# Designing a helical minibinder against Immunity protein 53

The target was Immunity protein 53 from Eubacteriales, although the sequence used may represent only one domain. Its binding site lay mostly on β-strands, where acidic side chains bordered the aromatic and aliphatic residues of the C-terminal strand, with the N-terminal loop and helix alongside.

Target sequence: MKDTKTEFYQAVSCGQEIEFSYNGKHYFESRDSNNDWYIYCEESKEKQRFISSNELLLHAKFADKNINDIWEDIIIDYIL

The starting binder had 70 residues and reached this surface with three helices.

Starting sequence: QNYVQLFSANFLQGVQLLVRTGDAEGAFESWRSTFLEQVKDPKMRARYREIFARHRDRFIEKLRERARAQ

Here is the predicted structure of the unmutated complex.
């Protein structure tokens, strides 16, 4: 079984679209261009924007936590 | 159960159907219905039904993009 961290990192790095859940909230990650990666939270309507996939992976926040602190609690819905 | 893999596998089947038939809406419905049938947990099935509804136009365009690359 491929672990969540590996799947997420590969998908983000390749510019794929991801929908996932954390702590009862639903998030959409996508890319509009090489300079516009984003994560959108359905419940809060907040969008976090990043200049690259690496910046997203380093700095995306989920409440006060970084994504690297929450891998065991993320459930990926799909990758396109 | 690996829903991510099933979702992607059924998507690719939908792409093949679109290539054969030229019917993007039919390919979307085939992808959607085939995938939802495989999701046995009622909560997860409702979640995915909502995902397909919210992203209908976006997913149809994804099918078209991939079909053009064939």
């Amino acid at each position: 079984m491929k672990d969540t961290k590996t799947e997420f990192y590969q998908a983000v790095s390749c510019g794929q679209e991801i929908e996932f859940s954390y702590n009862g909230k639903h998030y959409f990650e996508s890319r509009d261009s090489n300079n516009d990666w984003y994560i959108y939270c359905e419940e809060s309507k907040e969008k976090q924007r990043f200049i690259s996939s690496n910046e997203l992976l380093l700095h995306a926040k989920f409440a006060d936590k970084n994504i690297n602190d929450i891998w065991e609690d993320i459930i990926i819905d799909y990758i396109l | 159960q690996n829903y991510v893999q099933l979702f992607s596998a059924n998507f690719l089947q939908g792409v093949q159907l679109l290539v054969r038939t030229g019917d993007a809406e039919g390919a979307f419905e085939s992808w959607r219905s085939t995938f939802l049938e495989q999701v046995k947990d009622p909560k997860m099935r409702a979640r995915y039904r909502e995902i397909f509804a919210r992203h209908r136009d976006r997913f149809i365009e994804k099918l078209r993009e991939r079909a053009r690359a064939q």

All structures and effects described here came from computation, and none was measured in an experiment. Each design was made from the baseline, meaning the best design up to that point, and compared with it.

## Around the target's C-terminal strand

Design 1 combined I51A and R58K in helix 3. Binder I51 had rested against target E19, D77 and Y78, while R58 had paired with target E17 and lain against F28. The design was predicted to bind far worse. K58 kept the salt bridge but left F28, A51 made no lasting contact, and binder R47 and H55 lost some of their interactions. A cavity left by the isoleucine was a plausible cause, though the lysine may have contributed.

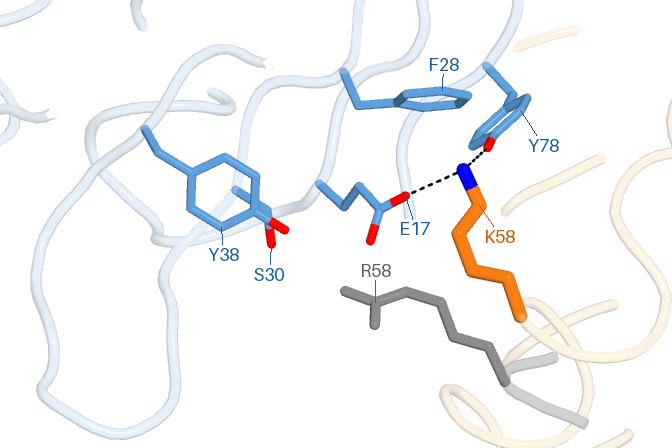
R58K near target E17, F28, S30, Y38 and Y78, with the old side chain in gray, the new one in orange and target residues in blue. Each close-up shows one of several predicted models, with close polar atoms joined by dashes; the discussion ignores those that don't recur across predictions.

Design 2 made F59I, replacing a helix 3 ring that had lain against target Y78 and L80. The predicted effect was strongly negative. No reliable binding mode emerged, so there were no new contacts to interpret. Presumably the shorter, branched isoleucine could not fill the space of the flat ring.

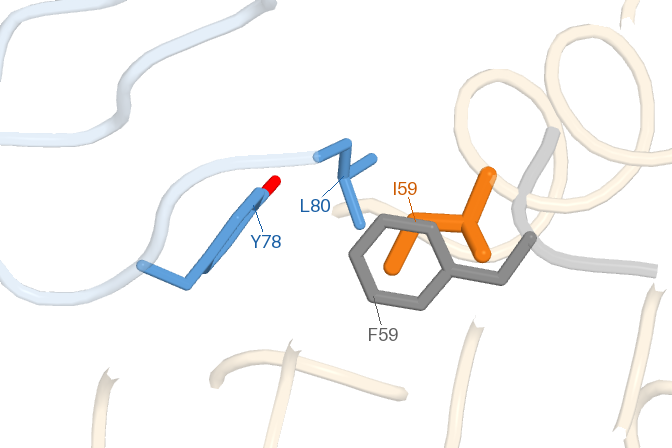
F59I with target Y78 and L80.

In design 3, W31M changed the helix 2 tryptophan that touched target L80. This was predicted to diminish binding. Methionine made no consistent contact with the target, suggesting that it took the bulk of the indole to reach the leucine from this helix.

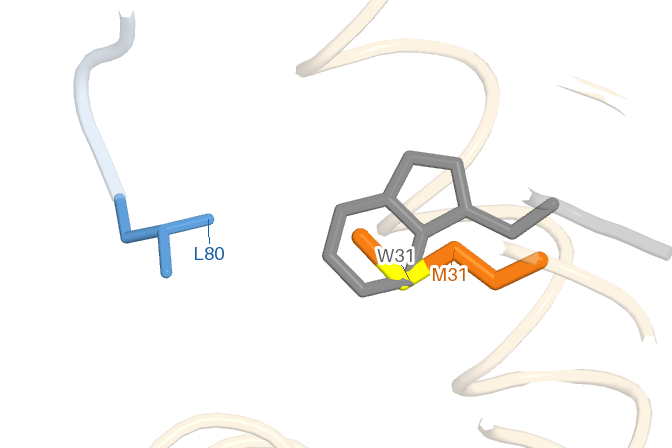
W31M beside target L80.

Design 4 introduced F7Q in helix 1, where the phenylalanine had covered target Y78 and L80. The mutation was predicted to destabilize the complex severely. Glutamine still met Y78 but not L80, and the binder shifted, breaking the salt bridges from binder R47 to target E19 and from binder R54 to target E42. A polar amide probably made a poor partner for this hydrophobic patch.

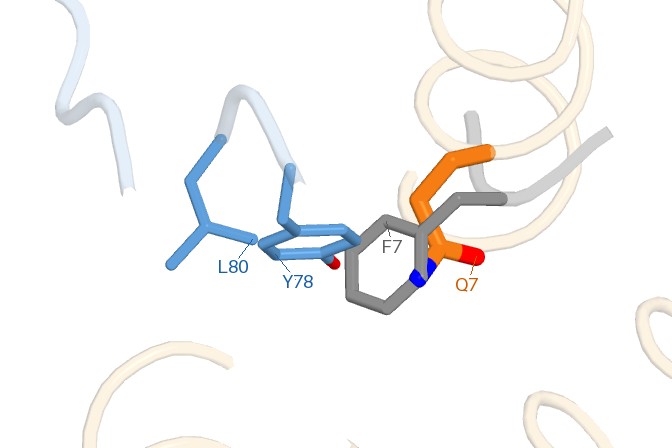
F7Q with target Y78 and L80.

## Target D77 and the surrounding surface

Design 5, still built on the starting sequence, carried M44R. This helix 3 methionine had only grazed target D77. The design was predicted to bind better and became the baseline. Arginine formed a salt bridge with D77, so the gain likely came from placing a long, positive side chain within reach of the carboxylate.

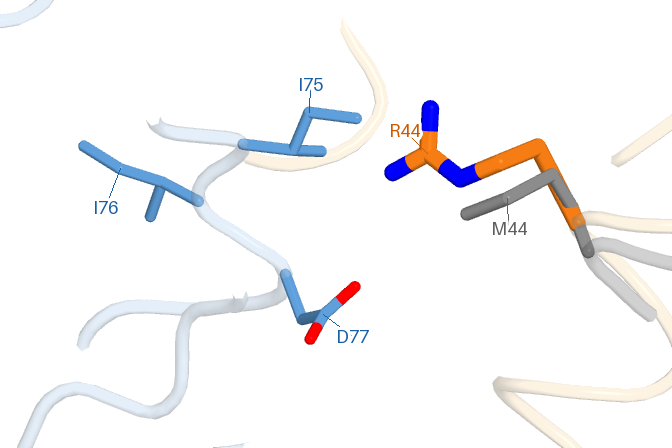
M44R near target I75, I76 and D77.

Design 6 paired R44A with K62M, replacing the binder's salt-bridge partners for target D77 and E17, respectively. Together they were predicted to diminish binding sharply. A44 lost touch with the target, M62 lay against target E17 and L80 without a charge to offer, and binder R47 lost its bridge to target E19. Weaker charge complementarity was the likely reason, although the cost could not be divided between the mutations.

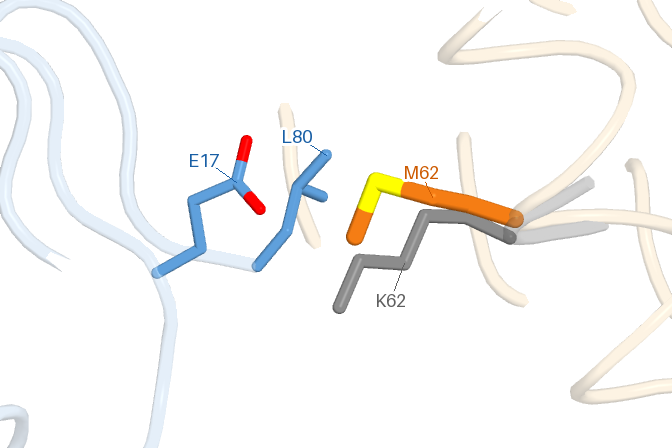
K62M with target E17 and L80.

Design 7 made F7V, again replacing the binder ring over target Y78 and L80. It was predicted to bind much worse. Valine only brushed target D77, Y78 and L80. Taken with the glutamine result, this suggested that the position needed size as well as hydrophobic character.

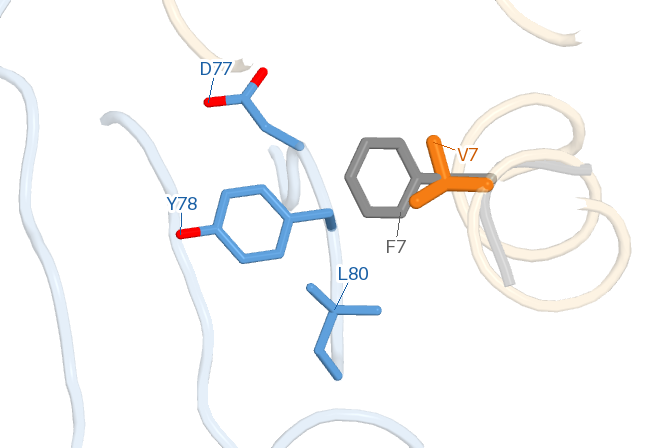
F7V near target D77, Y78 and L80.

## The rim and the acidic face of the sheet

Design 8 brought together V4Y and H55R. Binder V4 had touched target I76 and I79, while H55 had hydrogen-bonded to target E19 and Y78 and leaned on F28. The pair was predicted to stabilize the complex, and both joined R44 in the baseline. Y4 kept the valine's contacts, reached target Y78 and hydrogen-bonded to target E7, as binder Q5 now also did. R55 stayed against F28 and exchanged the histidine's hydrogen bonds for a salt bridge with E19. The broader packing, the added charge or both could have been responsible.

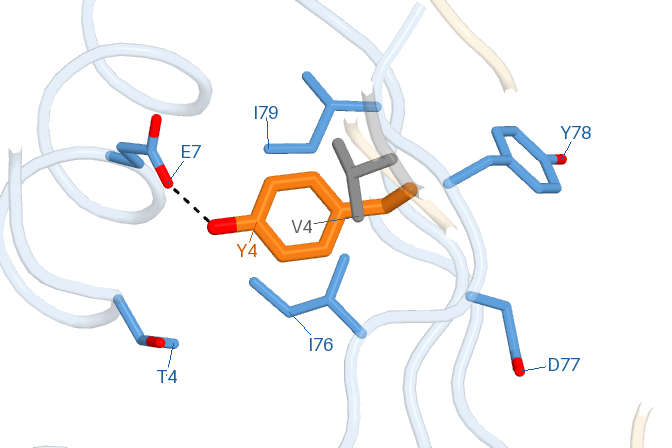
V4Y among target T4, E7, I76, D77, Y78 and I79.

Design 9 carried Y48W and R54K. Binder Y48 had lain against target D77 and hydrogen-bonded to its backbone, and R54 had bridged target E19 and E42. The predicted effect was large and negative. Both new residues kept those interactions, so their own contacts did not explain the result. Elsewhere, binder R44 lost its bridge to D77 and binder Y4 parted from target Y78, perhaps because the larger indole disturbed the fit.

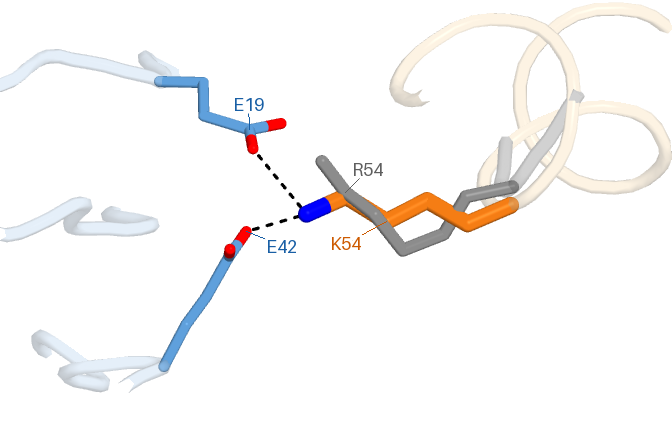
R54K with target E19 and E42.

In design 10, Y48F removed the hydroxyl that bonded to the backbone of target D77, and L63M changed a binder residue with no regular target contact. Predicted binding was essentially unchanged, and neither mutation was kept. F48 remained against D77, binder R44 gained a hydrogen bond to the backbone of target I76, and binder W31 left target L80. The tyrosine's hydrogen bond therefore seemed dispensable, or at least replaceable.

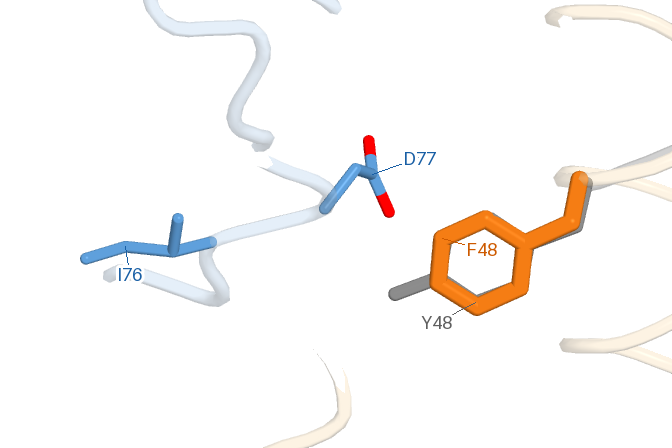
Y48F beside target I76 and D77.

Design 11 made R55F and R58F. These binder arginines had paired with target E19 and E17, respectively, and both had touched target F28. The mutations were predicted to destabilize the complex greatly. The binder adopted a different pose, with F55 against target F28, Y40 and E42, and F58 against target Y38, Y40 and K47. The rings found aromatic partners, but apparently these could not replace the charge pairs that had helped position helix 3.

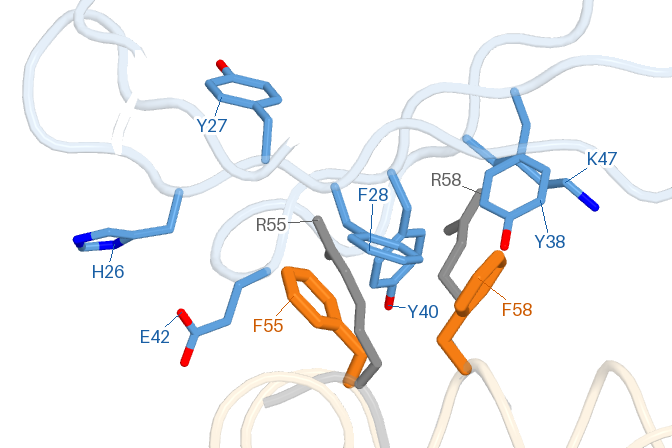
R55F and R58F, with the old binder laid onto the new pose, near target H26, Y27, F28, Y38, Y40, E42 and K47.

Design 12 combined F11R, at a ring that had touched target L80, with Y48K, at the tyrosine beside target D77. It was predicted to bind far worse. R11 stayed against L80 and hydrogen-bonded to the backbone of target I79, while binder S8 lost its own bond there. Similarly, K48 kept the backbone hydrogen bond and added a salt bridge to D77, while binder R44 lost its bridge. The new interactions seemed largely to displace existing ones, and a charge beside the leucine may have been costly.

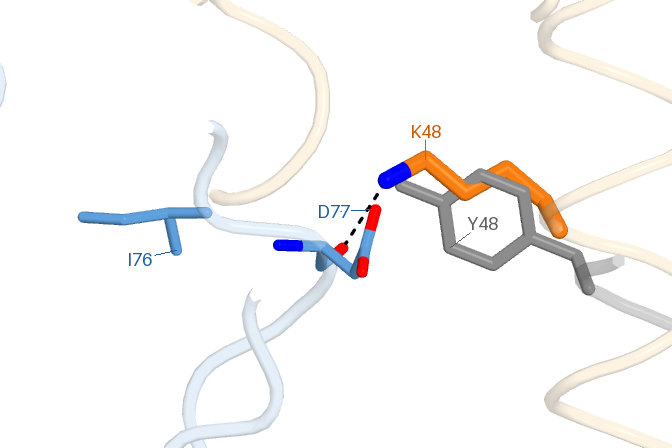
Y48K with target I76 and D77.

Design 13 introduced R47N and R54N. Both binder arginines had bridged target E19 and E42, and R47 had also paired with target D77 and touched H26. The change was predicted to diminish binding. N47 scarcely reached D77, N54 made no persistent contact, and binder R44 lost its salt bridge. Asparagine was probably too short, as well as uncharged, for this acidic cluster, though a new bridge from binder R55 to target E42 may have softened the loss.

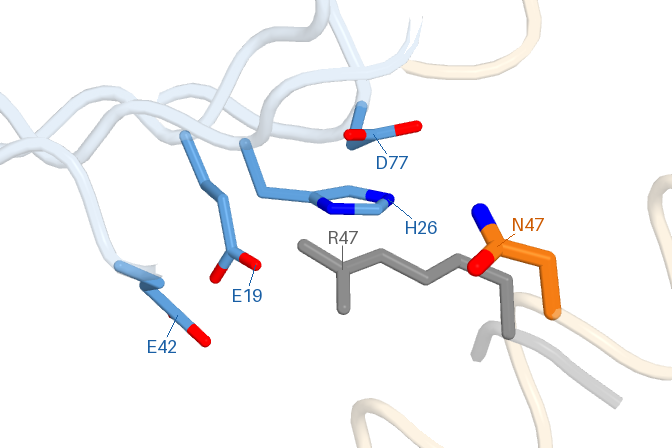
R47N among target E19, H26, E42 and D77.

## The target's N-terminus and the neighboring strand

Design 14 made N2P and Q5R. Binder N2 sat in a loop without a regular target partner, and Q5 had hydrogen-bonded to target E7. The pair was predicted to boost binding, and both mutations entered the baseline. R5 formed a salt bridge with E7, hydrogen-bonded to the backbone of target K2 and lay against target M1, while binder Y4 traded contact with target Y78 for T4. These contacts pointed to the arginine, but P2, which stayed clear of the target, might have helped by ordering the start of helix 1.

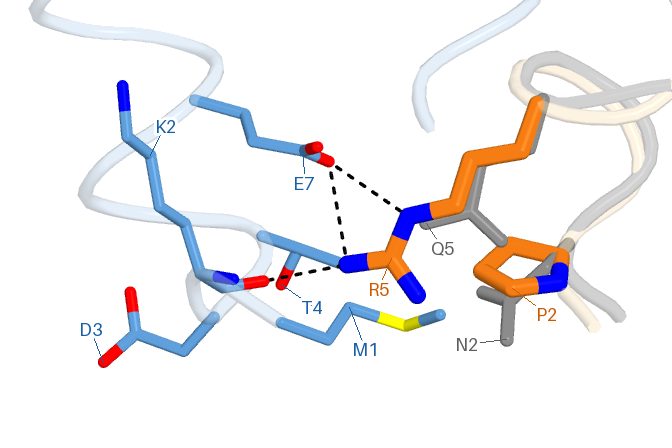
Q5R and N2P with target M1, K2, D3, T4 and E7.

Design 15 combined F11M and Y48K, replacing the binder rings against target L80 and D77, respectively. The predicted effect was about neutral, and the baseline stood. M11 only skimmed L80, and K48 again made a salt bridge and a backbone hydrogen bond with D77. Binder R55 gained interactions with target E17 and Y78, while binder K62 lost its bridge to E17. Since K48 was tolerated here, R11 looked like the main liability in design 12, although the baselines differed.

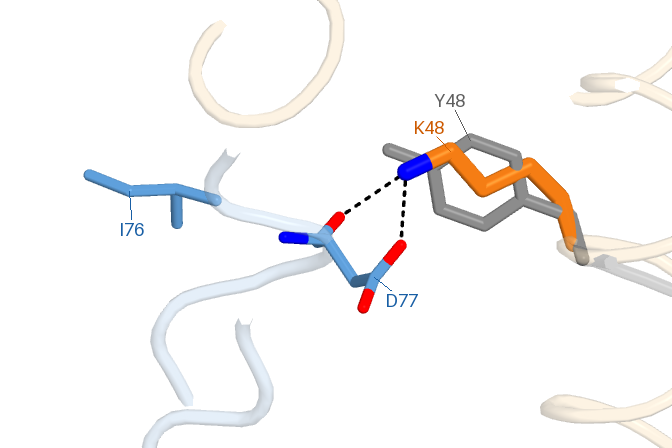
Y48K beside target I76 and D77.

Design 16 carried Y48M alone, removing the ring that lay against target D77 and bonded to its backbone. It was predicted to bind about as well as the baseline and was not carried forward. Methionine touched target D77 and Y78 without the hydrogen bond, and binder K62 reached target L80. Covering this part of the strand apparently did not require an aromatic ring.

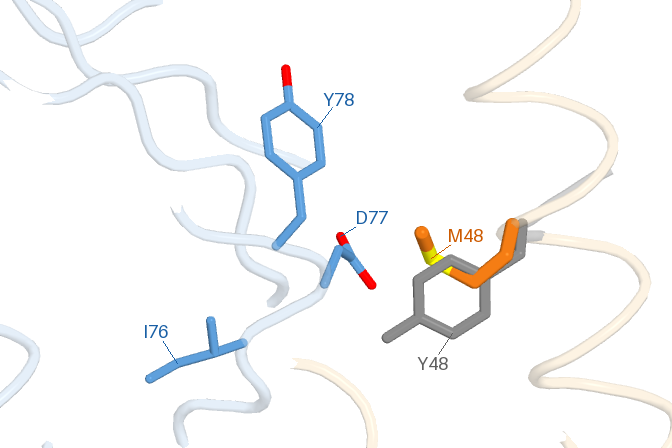
Y48M near target I76, D77 and Y78.

Design 17 paired Y4P with F59L. Binder Y4 had contacted target T4, I76 and I79 and hydrogen-bonded to E7, while F59 had rested on target Y78 and L80. The mutations were predicted to diminish binding drastically, and the binder could not be placed with confidence. Proline may have cost the tyrosine's contacts and distorted helix 1, and leucine, like isoleucine earlier, may have been a poor substitute for the ring at position 59.

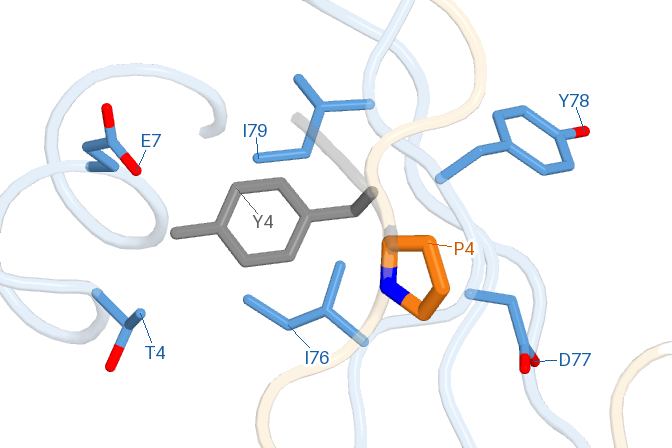
Y4P, with the variant laid onto the earlier design's pose, near target T4, E7, I76, D77, Y78 and I79.

## The interface as a whole

The best design overall was design 14, which carried N2P, V4Y, Q5R, M44R and H55R. It was predicted to bind far better than the starting binder, and its interface was modelled with confidence.

Final sequence: QPYYRLFSANFLQGVQLLVRTGDAEGAFESWRSTFLEQVKDPKRRARYREIFARRRDRFIEKLRERARAQ

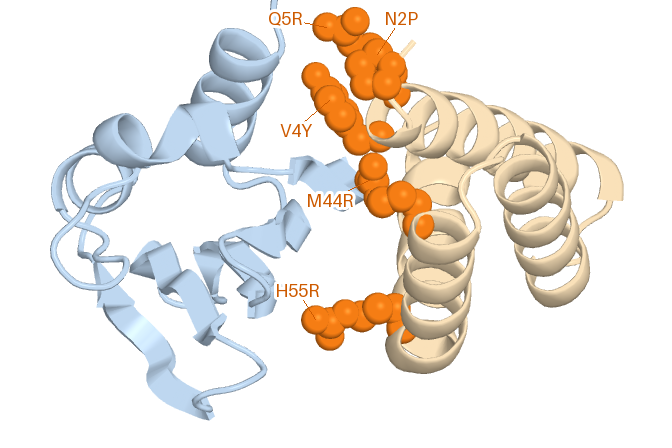
The final complex, with the target in pale blue, the binder in pale orange and the side chains that differ from the start as orange spheres.

The predictions favored a binder that enclosed target Y78 and L80 with large aromatic side chains. Single mutations supported this at binder F7 and F59 and, less dramatically, at W31. Evidence from paired mutations also favored keeping hydrophobic residues at binder positions 11 and 51.

Around that core, the predictions favored long, positively charged side chains facing the target's acids: binder R44 at target D77, R47, R54 and R55 around target E19 and E42, R58 and K62 at target E17, and R5 at target E7. Of these, only R44 was tested in isolation. Tyrosine appeared to suit binder position 4, where it spanned the target's N-terminal helix and C-terminal strand. Binder position 48 was more permissive, with phenylalanine, methionine and lysine each appearing in a design of unchanged predicted binding.

The changes to avoid, on these predictions, were smaller or polar residues in the aromatic core, neutral replacements for the basic side chains and, more tentatively, arginine at binder position 11, tryptophan at 48 together with lysine at 54, and proline at 4.